Mutations in an antibody Fv modelled against a ParE-like toxin domain

Target, a ParE-like toxin domain protein of a type II bacterial toxin-antitoxin system: MSEEQNEKKIEVYQTRRFAKALDKLSEALQAIVEDEIDTIVANPTIGEQKRGDLSFLRVHKFQLNNRLTLLGYSWVEDKLELYLLSVGPHENFYQQQKQHRKADLTLIG

Starting Fv: VH: QVQLQQSGAELVRPGTSVKISCKASGYTFTDFTIGWVKQRPGHGLEWIGDIKAKNGATNYNEKFKGKATLTADTSSSTAYMQLSSLTSEDSAVYFCATDGTTLYYWGQGTTLTVSS VL: DIQMTQSSSSFSVSLGDRTTITCKASEDVSRGLAWFQQKPGNAPRLLISGTKYKQTGVPSRFSGSGSGKDYTLSITSLQTEDVATYYCQQHKKIPATFGGGTKLEIK

Here is the predicted structure of the unmutated complex.
């Protein structure tokens, strides 16, 4: 218990579209997504880092209401900053992230 | 990126109506739920209601039913709030904001002064 | 309607100090709590929604916490640009409702 209390402090940010997606979920489903966020914060490299146009993006996969769900985030290790970008079903997920690429890169810096 | 541009200040007489506009840009208008907030000096912030730009569906704070009417025009990417039967209690700054009850982006505010 | 109460209407705080702003809801608003900053002449700015998740661009010195009916906004190492009025808001139930605001001033 005491050893974990001195771990590095990670700043967690969210985009508007992440917040909006989370707000649409029931309270029970929100809690599941928040548990997955805690998992990512405990190990920010757990999500698969993508390549090419989406190299800023890591994706963590989990089950939500019996459906494969993707949580897209960026991890900026040298600043200890985690950016929650999107959450949703696998269908069209990566096309949607490409559409938001410019805005996301601007926010991440 | 997202910008909400409101119409200018209004000076009006009691008993009249006024219509405040909120033009959205930098985002697809039909994806917005446009919320409206009243701020009087010393009275903080009050949520009036919202309107889904896609289909015109509204939610109102019961306190403002009969006072405020929300509409949206997708062809001009503009939401409107009409305030009727104005009294001095309606003098305030009115904001539009997205999205609905969680208000990420705000217009600049429209000052309404109701004076005899 | 859910009533939101901010017990202090104003604080005077020294630069560099830590301060907290509290917000109490009349019923459980878990996960549906937001914080806004408003400077004179400007619209409010969303800092935090979902109790603890910061909007991008919000300085690291801001954090949110709480559960149930009791919530806090924490500002470490207060800066001059943090002089503003801070509002809590619940967004769990319609109508969304705001606290009365807490004004921060520099000593």
């Amino acid at each position: 218990m005491s050893e974990e209390q001195n771990e590095k402090k990670i700043e967690v940010y969210q985009t508007r579209r992440f917040a909006k997606a989370l707000d649409k979920l029931s309270e029970a489903l929100q809690a599941i997504v928040e548990d997955e966020i805690d998992t990512i914060v405990a190990n920010p490299t757990i999500g698969e880092q993508k390549r090419g146009d989406l190299s800023f993006l890591r994706v963590h996969k989990f089950q939500l209401n019996n459906r494969l769900t993707l949580l897209g985030y960026s991890w900026v290790e040298d600043k200890l900053e985690l950016y929650l970008l999107s959450v949703g079903p696998h269908e069209n997920f990566y096309q949607q992230q490409k559409q938001h690429r410019k805005a996301d890169l601007t926010l991440i810096g | 990126q997202v910008q909400l541009q409101q119409s200018g200040a209004e000076l009006v007489r009691p008993g009249t109506s006024v219509k405040i506009s909120c033009k959205a840009s930098g985002y697809t208008f039909t994806d917005f739920t446009i919320g409206w907030v009243k701020q009087r000096p010393g009275h903080g912030l009050e949520w009036i209601g919202d309107i889904k730009a896609k289909n015109g569906a509204t939610n109102y704070n019961e306190k403002f039913k009969g006072k405020a009417t929300l509409t949206a025009d997708t062809s001009s990417s503009t939401a409107y709030m009409q305030l009727s039967s104005l009294t001095s209690e309606d003098s305030a700054v009115y904001f539009c904001a997205t999205d609905g009850t969680t208000l990420y982006y705000w217009g600049q505010g429209t000052t309404l002064t109701v004076s005899s | 309607d859910i009533q939101m109460t901010q017990s202090s209407s104003s604080f005077s705080v020294s630069l560099g100090d830590r301060t907290t702003i509290t917000c109490k809801a009349s019923e459980d608003v878990s996960r549906g709590l937001a914080w806004f900053q408003q400077k004179p002449g400007n619209a409010p700015r969303l800092l935090i929604s979902g109790t603890k998740y910061k909007q991008t661009g919000v300085p690291s010195r801001f954090s949110g916490s709480g559960s149930g009916k009791d919530y806090t906004l924490s500002i470490t190492s207060l800066q001059t640009e943090d002089v503003a009025t801070y509002y809590c808001q619940q967004h769990k139930k319609i109508p969304a409702t705001f606290g009365g605001g807490t004004k921060l001033e520099i000593k």

The starting heavy chain met the target's helical residues R16, A19, K20 and D23, mainly through CDR-H3. The light chain reached E27 and E34, and its CDR-L2 ran along the strand bearing E11, Y13 and Q14. Numbering is sequential along each chain, and residues not marked heavy or light belong to the target. All structures and outcomes were computed, and none was confirmed by experiment.

Round 1 tested heavy Y104E in CDR-H3, where the tyrosine lay against R16 and A19 and hydrogen-bonded to D23. In this variant, the predicted interaction was greatly weakened. The glutamate formed a salt bridge with R16 but lost A19 and D23, suggesting that a charge pair could not replace the ring.

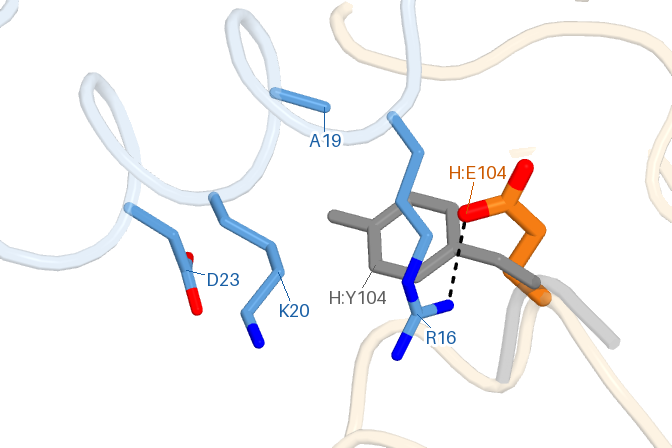
Heavy Y104E beside R16, A19, K20 and D23, with the old side chain gray, the new one orange and target residues blue. Each close-up shows one of several predicted models, with close polar atoms joined by dashes; the description keeps to bonds found in a majority of the models.

Round 2 combined heavy D99N/Y105F in CDR-H3. The aspartate had formed salt bridges with R16 and K20, and the tyrosine had rested on R16. Relative to the running best, still the starting design, predicted binding deteriorated sharply. No reliable pose emerged. Loss of the negative charge was a plausible cause, although the two mutations were not separated.

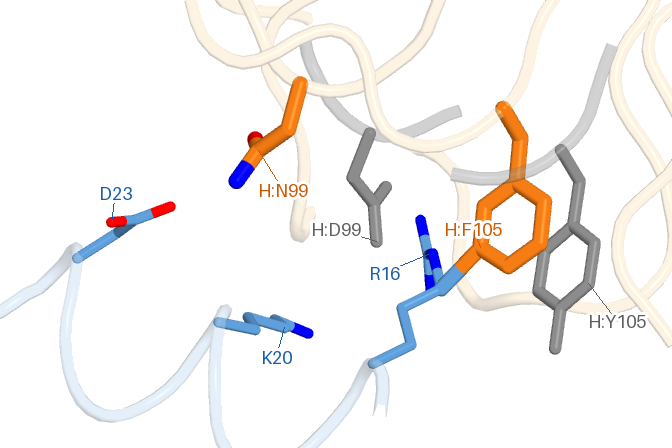
Heavy D99N/Y105F with R16, K20 and D23.

Round 3 introduced light H91Y in CDR-L3, where the histidine only grazed D23. The mutation improved predicted binding and was carried forward. The tyrosine packed against D23 and hydrogen-bonded to it, probably because the longer side chain brought a donor within reach of the carboxylate. Heavy F32 lost its contact with R16.

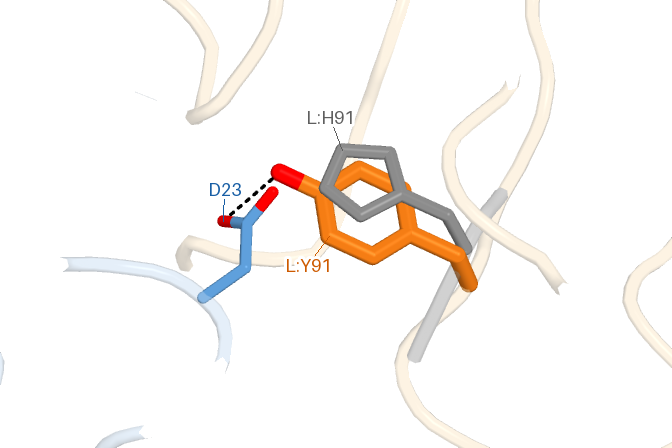
Light H91Y with D23.

Round 4 paired heavy F32Y/A57G, at CDR-H1 and CDR-H2 positions then without steady target contacts. The modelled association was on par with the running best, and neither mutation was kept. The tyrosine merely brushed K20, and the glycine made no lasting contact.

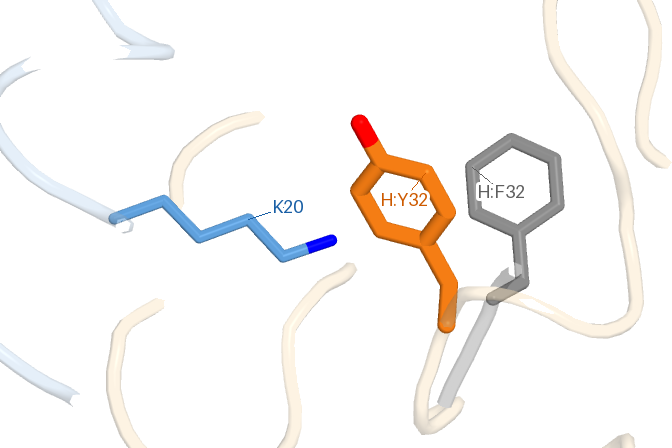
Heavy F32Y with K20.

Round 5 tested light G50N, at a CDR-L2 glycine with no consistent contact. Predicted affinity came out lower. The asparagine hydrogen-bonded to the A19 backbone and touched L22, but light R31 lost its packing on A31 and E34. Making room for a side chain may have disturbed the neighboring contacts.

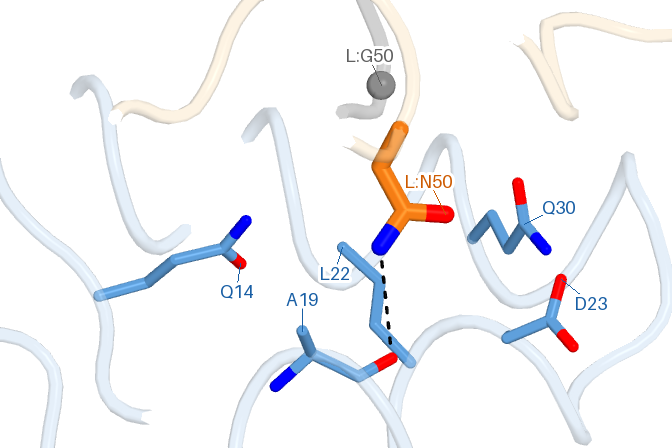
Light G50N with Q14, A19, L22, D23 and Q30.

Round 6 applied heavy Y104E to the design carrying light H91Y. Here the tyrosine touched R16 and A19 and hydrogen-bonded to D23 and the K20 backbone. The predicted interaction was again much weaker. This time the complex could not be placed with confidence, reinforcing the inference that glutamate was a poor substitute for a ring here.

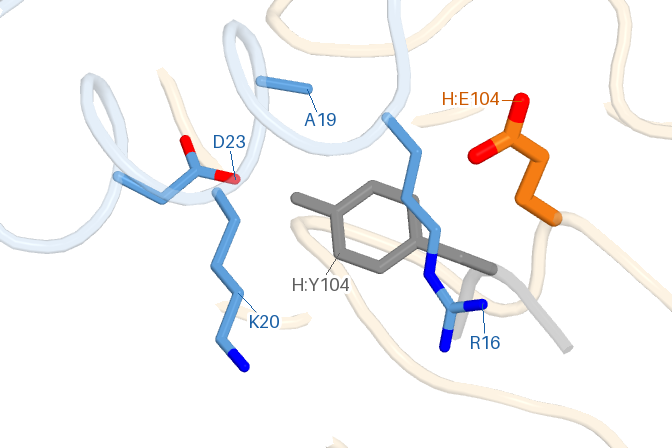
Heavy Y104E with R16, A19, K20 and D23.

Round 7 introduced heavy L103E, at a CDR-H3 leucine that made no steady contact. Predicted binding improved, and the variant became the running best. The glutamate only skimmed R16 and L107, but the pose shifted. Heavy T101 and T102 gained backbone hydrogen bonds with R17 and R16, respectively, and heavy T102 packed against A103. In exchange, heavy D99 lost its salt bridge to K20, heavy T102 its bond to D23, and heavy Y105 its contact with R16. The benefit probably came from the reseated loop more than from the glutamate's own contacts.

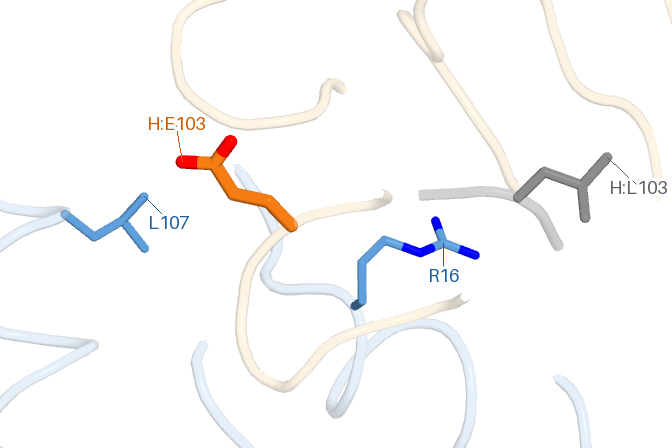
Heavy L103E with R16 and L107, the old binder laid onto the new pose.

Round 8 combined heavy Y104H with light I94L. In the shifted pose the tyrosine touched only R16, while the CDR-L3 isoleucine had no steady contact. The pair improved predicted binding, and both were retained. The histidine kept a ring against R16, and the leucine stayed out of contact. Heavy T101 gained a hydrogen bond to R17, while light V58 lost one to Y13. Neither mutation could be credited alone.

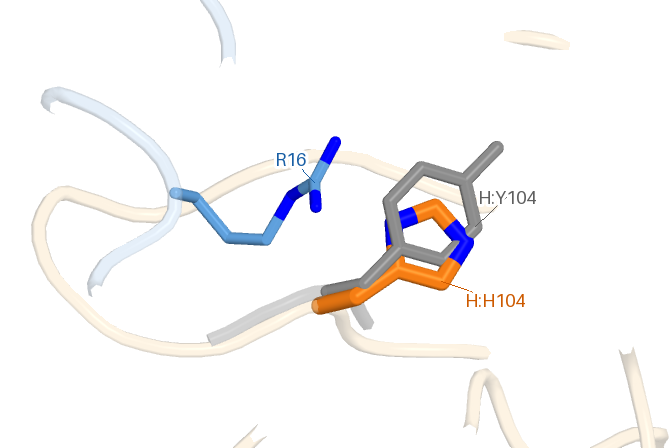
Heavy Y104H with R16.

Round 9 tested light R31L, replacing the CDR-L1 arginine that formed a salt bridge with E34. The modelled association was strongly disfavored relative to the running best. The leucine packed on Q30, while light Y53 lost its backbone bond to Q14 and its contact with E34, and light Y91 lost its bond to D23. The charge pair apparently helped hold the light chain against the helix.

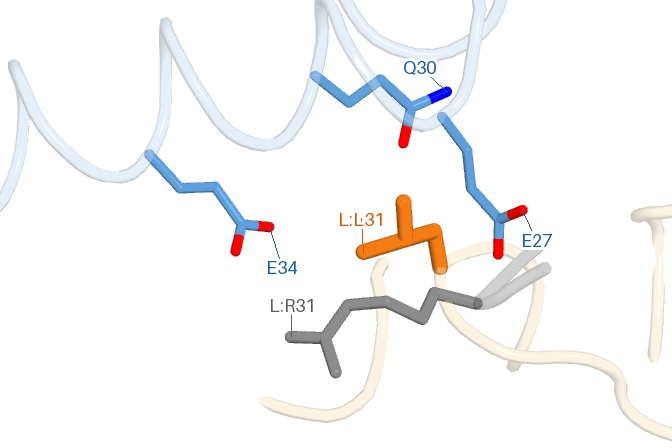
Light R31L with E27, Q30 and E34.

Round 10 introduced light S49E, at a framework serine hydrogen-bonded to Q14 and R16. This appeared to leave predicted affinity far lower. No dependable pose was found. Despite the nearby positive charge of R16, glutamate may have been too large for the space.

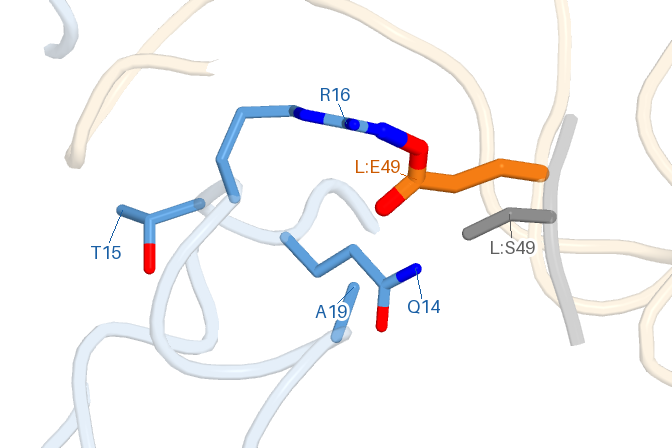
Light S49E with Q14, T15, R16 and A19.

Round 11 tested light Y53F in CDR-L2. The tyrosine packed against Q14, L22, E34 and I37 and bonded to Q14 through the backbone. The predicted interaction was preserved, and the running best stood. Phenylalanine kept all these contacts, suggesting that the hydroxyl was dispensable.

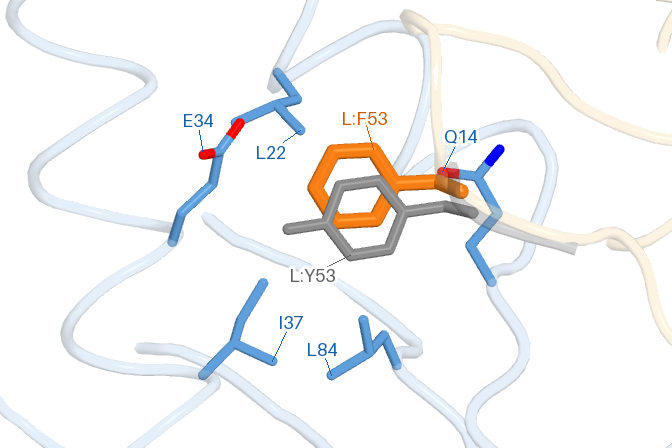
Light Y53F with Q14, L22, E34, I37 and L84.

Round 12 reversed a charge with heavy D99R. The aspartate had lain against R16 and K20, forming a salt bridge with R16. Predicted binding deteriorated severely, leaving no trustworthy pose. Repulsion from these basic residues was a likely cause, and together with round 2 the result pointed to a need for negative charge here.

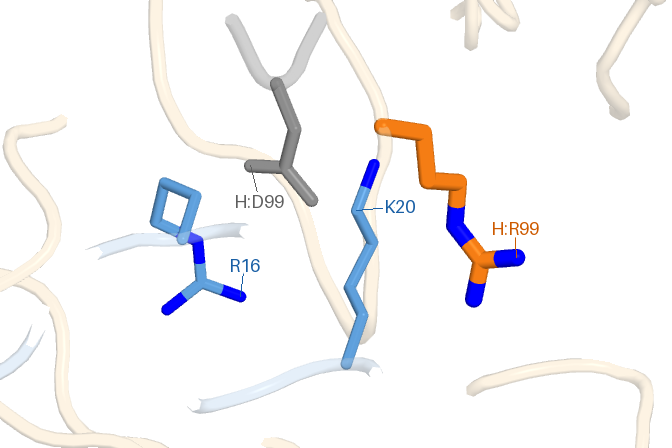
Heavy D99R with R16 and K20, the variant laid onto the earlier design's pose.

Round 13 introduced light T51I, at a CDR-L2 threonine without a steady contact. The mutation left predicted binding essentially alone and was not kept. The isoleucine likewise did not engage the target, which probably explained the tolerance.

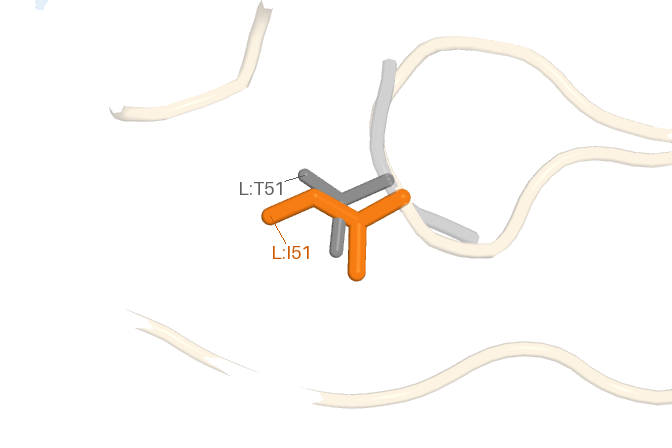
Light T51I, with no target residue close enough to be drawn.

Round 14 tested light S30P, at a CDR-L1 serine resting against E27. The modelled association matched that of the running best, which remained in place. Proline scarcely reached E27, and light Y91 lost its bond to D23, while light R31 gained packing on Q30 and light D28 no longer sat close to the like-charged E27. These changes may have offset one another.

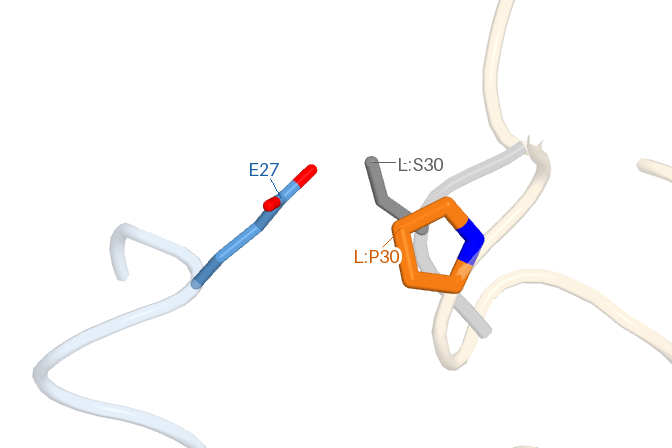
Light S30P with E27.

Round 15 combined light S49G/Y53Q. The serine had hydrogen-bonded to Q14 and R16, and the tyrosine had covered Q14, L22, E34 and I37. Predicted affinity fell steeply, and the pose became uncertain. Losing the serine hydroxyl, the aromatic ring or both could have been responsible.

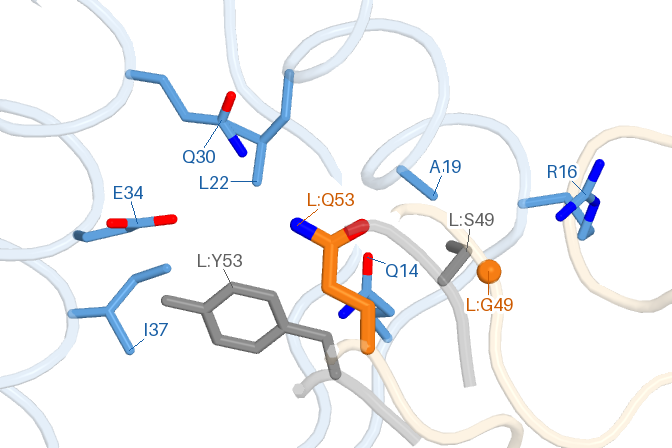
Light S49G/Y53Q with Q14, R16, L22, E34 and I37.

Round 16 tested light Y53H, replacing the same tyrosine over Q14, L22, E34 and I37. The predicted interaction was greatly weakened. Histidine still touched Q14 and hydrogen-bonded to E34, but lost L22, I37 and the backbone bond to Q14. The salt bridge from light R31 to E34 and the bond from light S49 to Q14 also disappeared. Since phenylalanine was tolerated, the site seemed to need a larger, more hydrophobic ring.

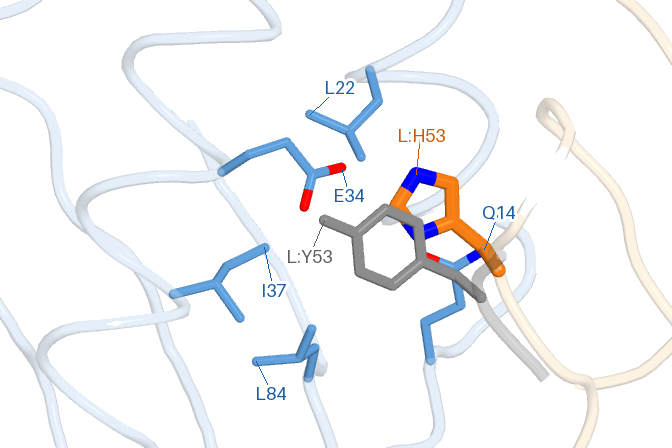
Light Y53H with Q14, L22, E34, I37 and L84.

Round 17 introduced light T56V in CDR-L2, where the threonine packed against Y83 and L107. Predicted binding persisted largely unchanged, and the mutation was not kept. The similarly shaped valine held both contacts and added Y13, suggesting that shape mattered more than the hydroxyl.

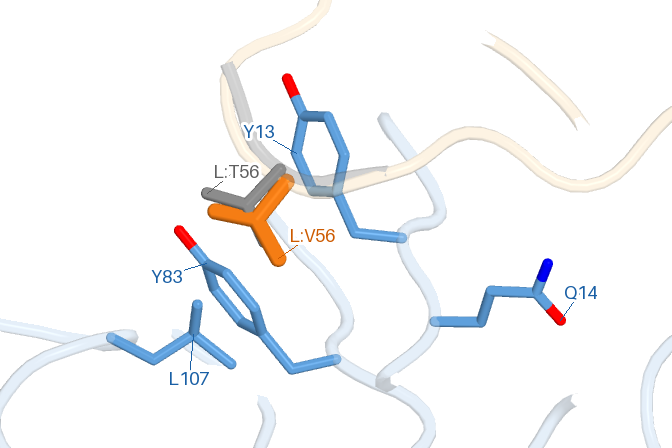
Light T56V with Y13, Q14, Y83 and L107.

The best design overall came from round 8 and carried heavy L103E/Y104H and light H91Y/I94L. Its interface was modelled with confidence, and its predicted binding was far better than that of the starting Fv.

Final Fv: VH: QVQLQQSGAELVRPGTSVKISCKASGYTFTDFTIGWVKQRPGHGLEWIGDIKAKNGATNYNEKFKGKATLTADTSSSTAYMQLSSLTSEDSAVYFCATDGTTEHYWGQGTTLTVSS VL: DIQMTQSSSSFSVSLGDRTTITCKASEDVSRGLAWFQQKPGNAPRLLISGTKYKQTGVPSRFSGSGSGKDYTLSITSLQTEDVATYYCQQYKKLPATFGGGTKLEIK

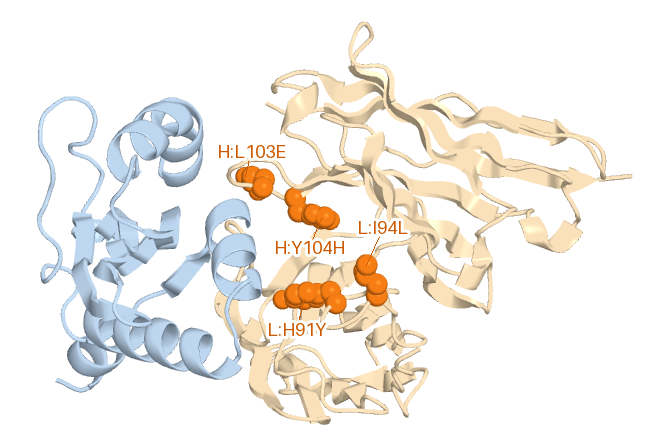
The final complex, with the target pale blue, the binder pale orange and side chains that differ from the start as orange spheres.

Against this target, the predictions favored surrounding R16 with an acid at heavy 99, a ring at heavy 104 and a small hydrogen-bonding serine at light 49. They also favored glutamate at heavy 103, which accompanied backbone pairing of heavy T101 and T102 with R17 and R16. On the light chain, the preferred residues were tyrosine at 91 facing D23, arginine at 31 facing E34, and tyrosine or phenylalanine at 53 over L22 and I37. Light K54 and Q55 bonded to the strand at E11 and Q14 but were not varied, while light 30, 51 and 56 tolerated the substitutions tried. The predictions argued against a positive charge at heavy 99, glutamate at heavy 104 or light 49, asparagine at light 50, leucine at light 31, and a smaller polar side chain at light 53.